Biochemist: The target is an immunity 52 family protein from Gammaproteobacteria: MRFEDGGALVAAIPDVKPIVIRVIQLAVELWPELDWCVLAPKDHYLRTKVFKDRQTVGWVGFCPHVLRAGDFPSADQLIDIPKRGTLIVSCPQVMDEGKRADVQRVAEIDIKLAELGYLPLFMN

The starting nanobody, numbered sequentially like the target, is: EVQLVESGGGLVQAGESLRLSCAASGSISDFYITGWYRQPPGKQREGVAAISSRGHTEYAESVKGRFAISKANAKNTVYLQMNSLRPEDTAVYYCKVWDGLDDYWGQGTQVTVSS

Folding the sequences together gives this model.
Amino acid sequence: MRFEDGGALVAAIPDVKPIVIRVIQLAVELWPELDWCVLAPKDHYLRTKVFKDRQTVGWVGFCPHVLRAGDFPSADQLIDIPKRGTLIVSCPQVMDEGKRADVQRVAEIDIKLAELGYLPLFMN
Amino acid sequence: EVQLVESGGGLVQAGESLRLSCAASGSISDFYITGWYRQPPGKQREGVAAISSRGHTEYAESVKGRFAISKANAKNTVYLQMNSLRPEDTAVYYCKVWDGLDDYWGQGTQVTVSS
């Protein structure tokens, strides 16, 4: 599941991060078959994604594996979802795909996930 | 501006090894992602391997266990060690550096693997 083009609206809402985290947590809990869920800017998928044939963590992403914080020093948060996996918050604020630092955080996380074998192929 | 010079391509027999080099020069000092891509004859360009500024690596499934990407920080050079080469690895290999916003590509180096 992927949310697109919410960047301007999301950036305008103070305290949007806890809301996004809660929404994705709920989606993961309500859909047992959900194996990857991401909120990312639209241009990230088009221009700034590291691996075009794989998924991305985006700004806030769900990974169906237990992760170690020491493996992801660039991530803002790793939130355990018991019996399901880990929610990854890549940037402390809304990811801006025009900001080099934000894109680089996401890129380092994506490469580490791929190295671990946890970054699935993007089916389309 | 970043300029990339690839080297190390050539003609080899199946089962042999080659080492490709990608030397970066120019004004960018904080490379985060360097990758190798290849374009087989008559096919689209595909990703082969990437290495981040922190040294994390990723490989295409078709090359895992055979290819190894590494970097020499002092030389601004990224290497692709290609072992156990197969005829299917025949392609033009391109180096790319991506700094989060801009892509910089090399001109490509031909690798040909004969049976």

Structural biologist: All structures and binding effects here are predicted rather than measured.

Biochemist: What does I33N do in the binder's CDR1?

Structural biologist: Predicted affinity falls. I33 only grazes target V50, and with asparagine the model finds no reliable binding pose. So faint a contact hardly explains the loss, and isoleucine stays.

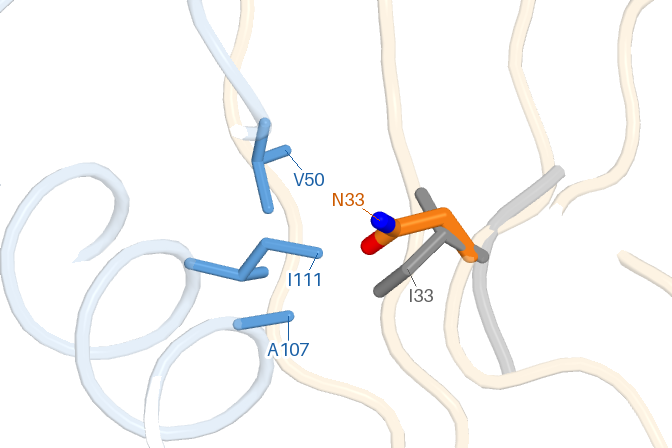
I33N laid onto the earlier design's pose near target V50, A107 and I111, with the old side chain gray, the new orange and target residues blue. These views use one predicted model apiece and draw its polar contacts as dashes; a bond that most other predictions lack is treated as absent in the text.

Biochemist: And G100I, in CDR3?

Structural biologist: It underperforms in silico. The glycine brushes target T48 and V103, while the mutant has no convincing placement. A branched side chain may crowd the site or restrict the loop.

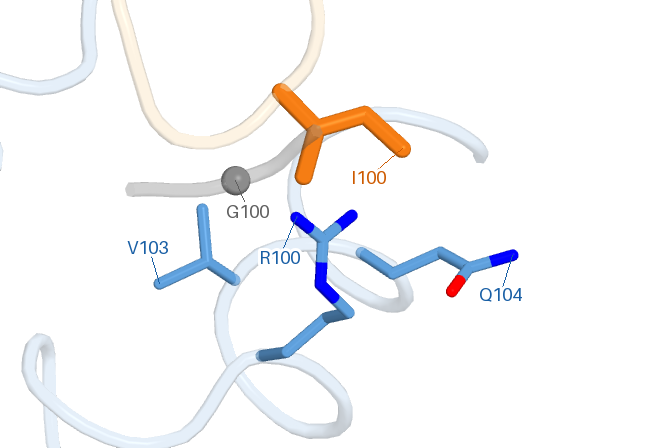
G100I beside target R100, V103 and Q104.

Biochemist: What about W98L in the same loop?

Structural biologist: Predicted affinity rises sharply, making this the template. Tryptophan rests against target T48 and V103; leucine keeps only T48. In CDR2, R54 loses its salt bridge to target E108, but S52 gains a hydrogen bond to that glutamate, and H56 another to target E115. The smaller side chain may let the whole binding face settle better.

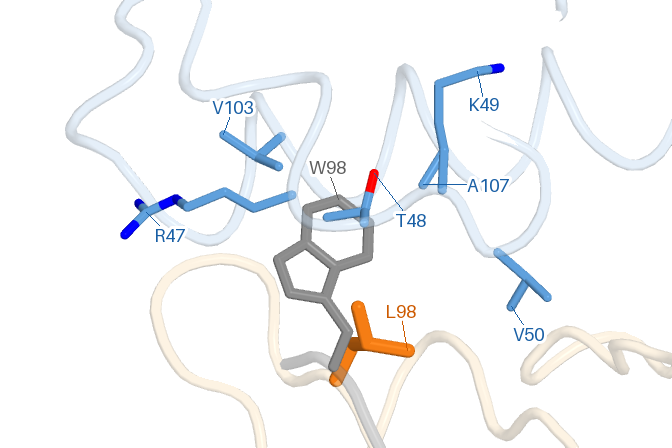
W98L among target T48, V50, V103 and A107.

Biochemist: How does G100Y fare on that template?

Structural biologist: It is predicted to be tolerated, without gain, so glycine stays. Where glycine skims target R47, T48 and V103, tyrosine lies against target G98, R100 and V103, hydrogen-bonding to G98's backbone and, through its own backbone, to target H44. Binder I33, R54 and D99 lose packing, which may offset these additions.

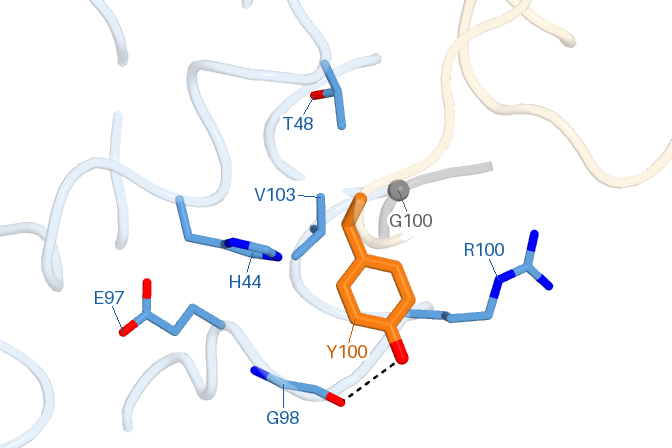
G100Y with target H44, G98, R100 and V103.

Biochemist: What happens with E58M in CDR2?

Structural biologist: The replacement is predicted to boost binding and joins the template. Glutamate contacts target F51, I111 and A114 and forms a salt bridge with target R54. Methionine trades that bridge for packing against R54 and target V50, keeping the other neighbors. Framework Y37 also gains a hydrogen bond to V50's backbone. This largely hydrophobic patch probably suits a flexible, nonpolar chain better than a carboxylate.

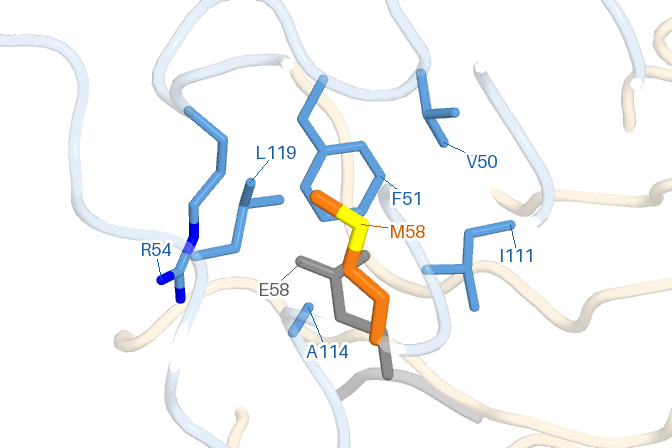
E58M among target V50, F51, R54, I111 and A114.

Biochemist: And G100Y with M58 present?

Structural biologist: That mutant is far less likely to bind, by the model, and is dropped. Glycine sits lightly against target T48, E97, R100, V103 and Q104; tyrosine leaves no dependable pose. Perhaps the arrangement with M58 no longer has room for the ring.

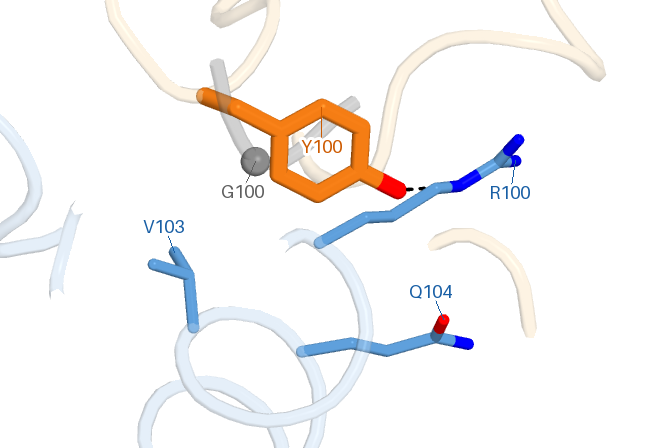
G100Y near target R100, V103 and Q104.

Biochemist: What about its CDR3 neighbor, with L101M?

Structural biologist: Predicted affinity holds steady, and leucine stays. Both residues make a backbone hydrogen bond to target R47, but methionine loses leucine's packing against target G98, K99 and R100. That packing seems to contribute little.

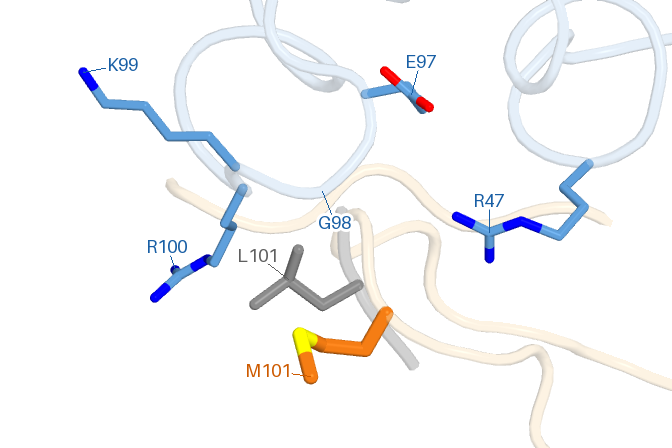
L101M beside target R47, G98, K99 and R100.

Biochemist: What does I33N do alongside L98 and M58?

Structural biologist: It outperforms the template in silico and is carried forward. Isoleucine here leans on target A107 and I111, whereas asparagine hydrogen-bonds to the backbone of target Q104. Binder A50 takes up contact with I111 and G100's backbone bonds to target R47, though S52 loses its bond to target E108. Since this replacement hurt the starting design, the intervening changes probably position the amide where it finds a partner.

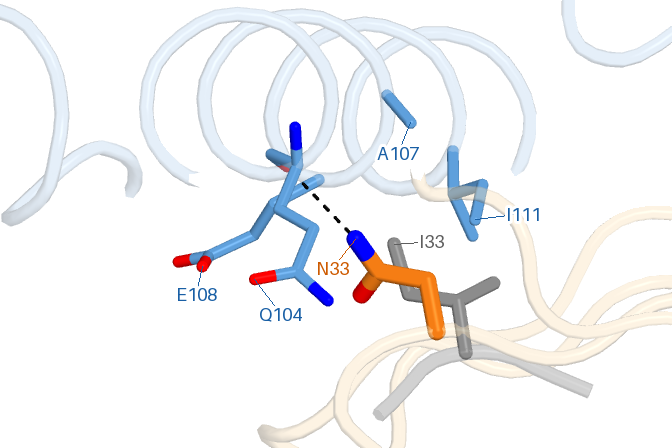
I33N beside target Q104, A107 and I111.

Biochemist: How about D99Q in CDR3?

Structural biologist: It is predicted to diminish binding, so aspartate remains. D99 nestles against target R100 and Q104, forming a salt bridge with the arginine. Glutamine still touches and hydrogen-bonds to R100 but loses Q104, and binder G100 loses its bond to target R47. The longer chain may displace the loop.

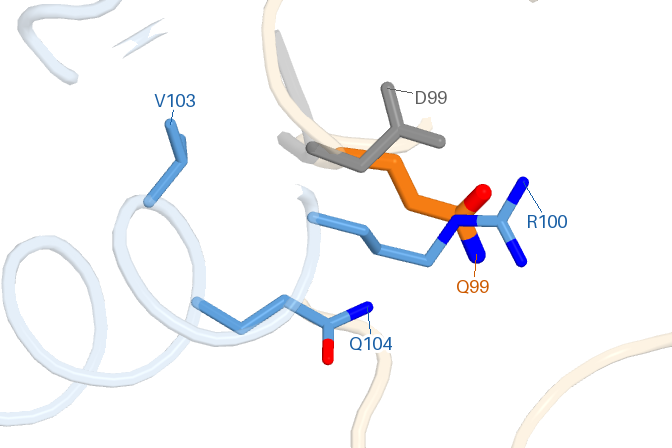
D99Q near target R100, V103 and Q104.

Biochemist: And L98I?

Structural biologist: The model finds it about equally likely to bind, and the template stands. Leucine now contacts target V50, as does isoleucine. Similar size and hydrophobicity seem to matter more than where the chain branches.

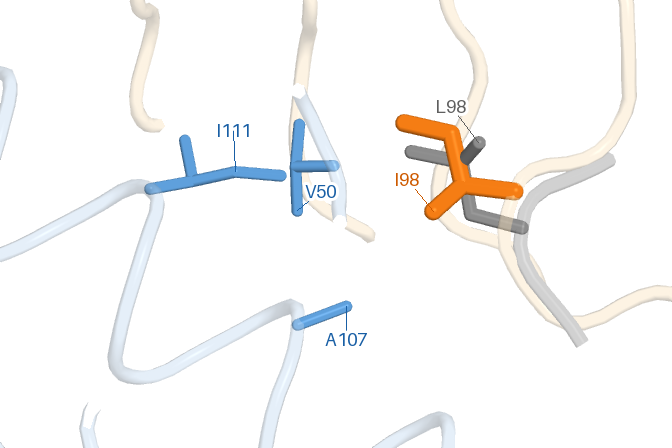
L98I with target V50, A107 and I111.

Biochemist: What does D99N do?

Structural biologist: It is predicted to be neutral and isn't adopted. Asparagine gives up aspartate's packing and salt bridge with target R100 but keeps Q104. Taken with glutamine, this suggests that short length matters more here than charge.

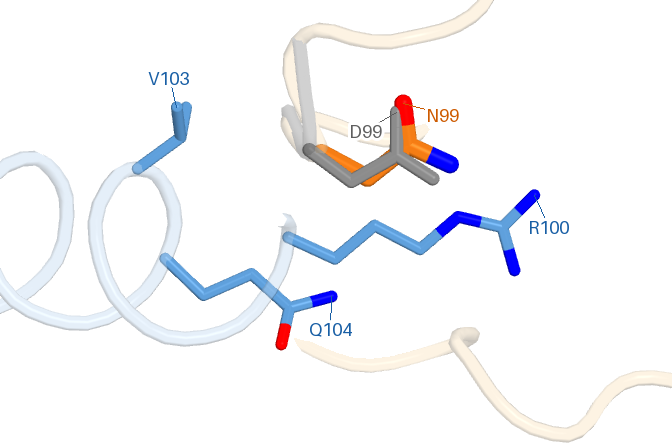
D99N near target R100, V103 and Q104.

Biochemist: What about L98F?

Structural biologist: Predicted affinity drops, so leucine is retained. Phenylalanine preserves the contact with target V50 and adds a backbone hydrogen bond to target Q104, but binder D99 loses its packing against target R100 and Q104. The ring may push the loop out of its preferred position.

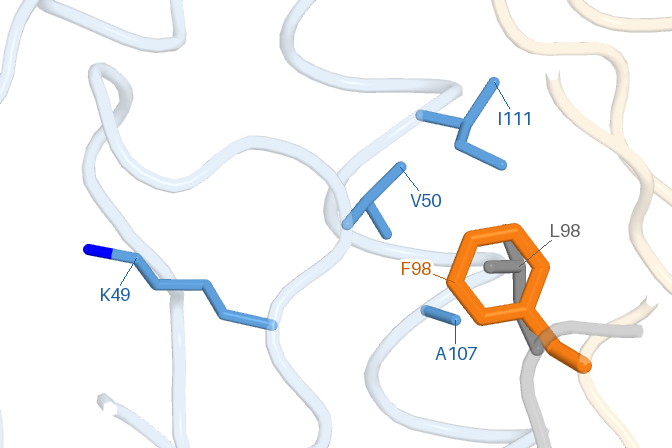
L98F among target K49, V50, A107 and I111.

Biochemist: And R54L in the binder's CDR2?

Structural biologist: There is no clear change in silico, and arginine stays. It touches target P73 and E108, pairing with the glutamate's charge, while leucine keeps only P73. That salt bridge appears dispensable.

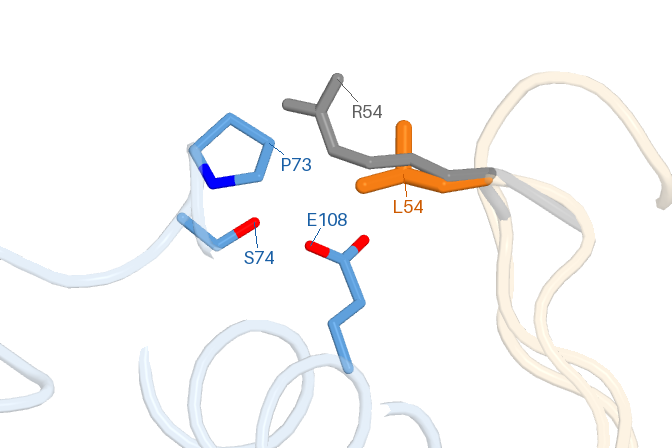
R54L beside target P73, S74 and E108.

Biochemist: What if tryptophan returns, with L98W?

Structural biologist: The reversion is predicted to be damaging and is set aside. Leucine's contact with target V50 disappears, and tryptophan finds no lasting partner. Binder N33 loses its bond to target Q104, and A50 and M58 lose target I111 and L119, respectively. Bulk here again seems to disturb the wider interface.

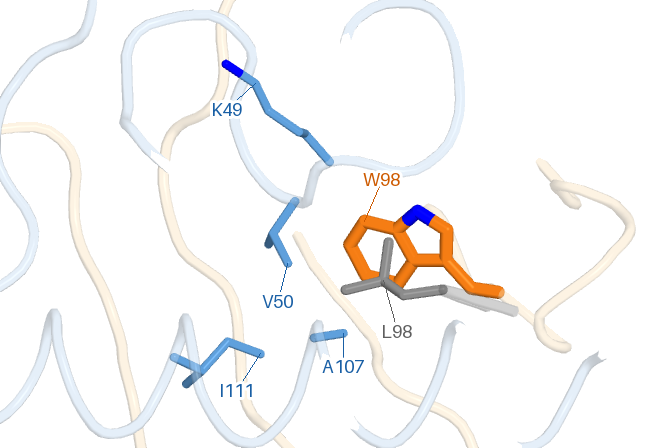
L98W among target K49, V50, A107 and I111.

Biochemist: How does L98K compare?

Structural biologist: It underperforms badly in silico, leaving the template unchanged. Lysine abandons target V50 and only just reaches target R47, while binder N33 again loses its hydrogen bond. A positive charge probably fits poorly on a nonpolar patch near an arginine.

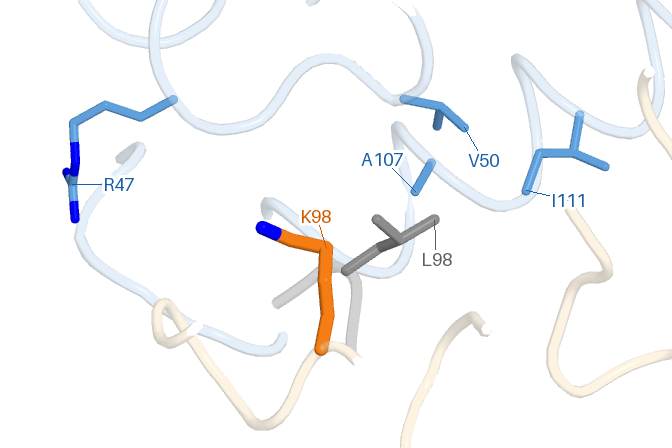
L98K with target R47, V50, A107 and I111.

Biochemist: And Y32H in CDR1?

Structural biologist: Predicted affinity is essentially unchanged, so tyrosine stays. Either ring lies against target Q104, suggesting both serve this contact. A new salt bridge between binder D103 and target R47 brings no net benefit.

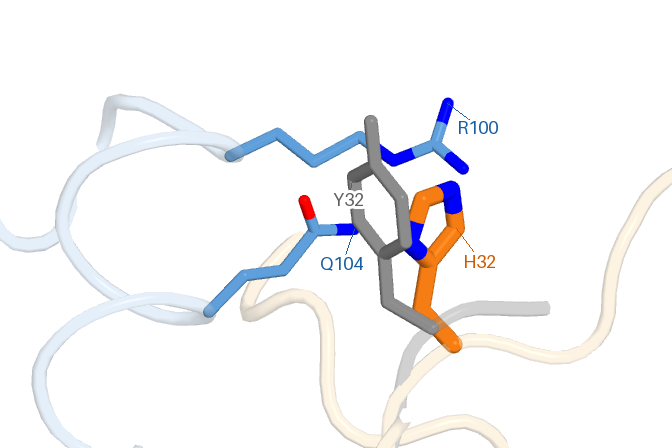
Y32H beside target R100 and Q104.

Biochemist: Which design is best overall?

Structural biologist: The one carrying W98L, E58M and I33N, which far outperforms the start in silico and has a confidently modelled interface: EVQLVESGGGLVQAGESLRLSCAASGSISDFYNTGWYRQPPGKQREGVAAISSRGHTMYAESVKGRFAISKANAKNTVYLQMNSLRPEDTAVYYCKVLDGLDDYWGQGTQVTVSS

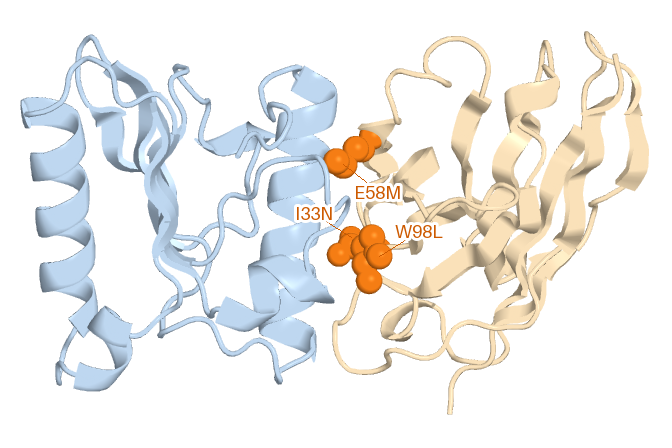
The final complex, with the target pale blue, the binder pale orange and side chains differing from the start as orange spheres.

Biochemist: So what does this target want from a binder?

Structural biologist: The predictions favor nonpolar side chains of moderate size around target V50. That means leucine or isoleucine at binder position 98, and methionine at 58, which also reaches target F51, R54, I111, A114 and L119. With those in place, they favor asparagine at 33, bonding to target Q104's backbone, a short polar residue at 99 and glycine at 100.

In the modelled complex, binder Y37 also holds target V50 and F51, H56 and T57 bond to target E115, and E61 pairs with target R54, though none is varied here. Binder positions 32, 54 and 101 tolerate the replacements tried, and individual salt bridges appear less important than fit. The predictions argue against aromatic rings or lysine at 98, glutamine at 99 and bulk at 100, and against assuming that a replacement behaves alike on every template.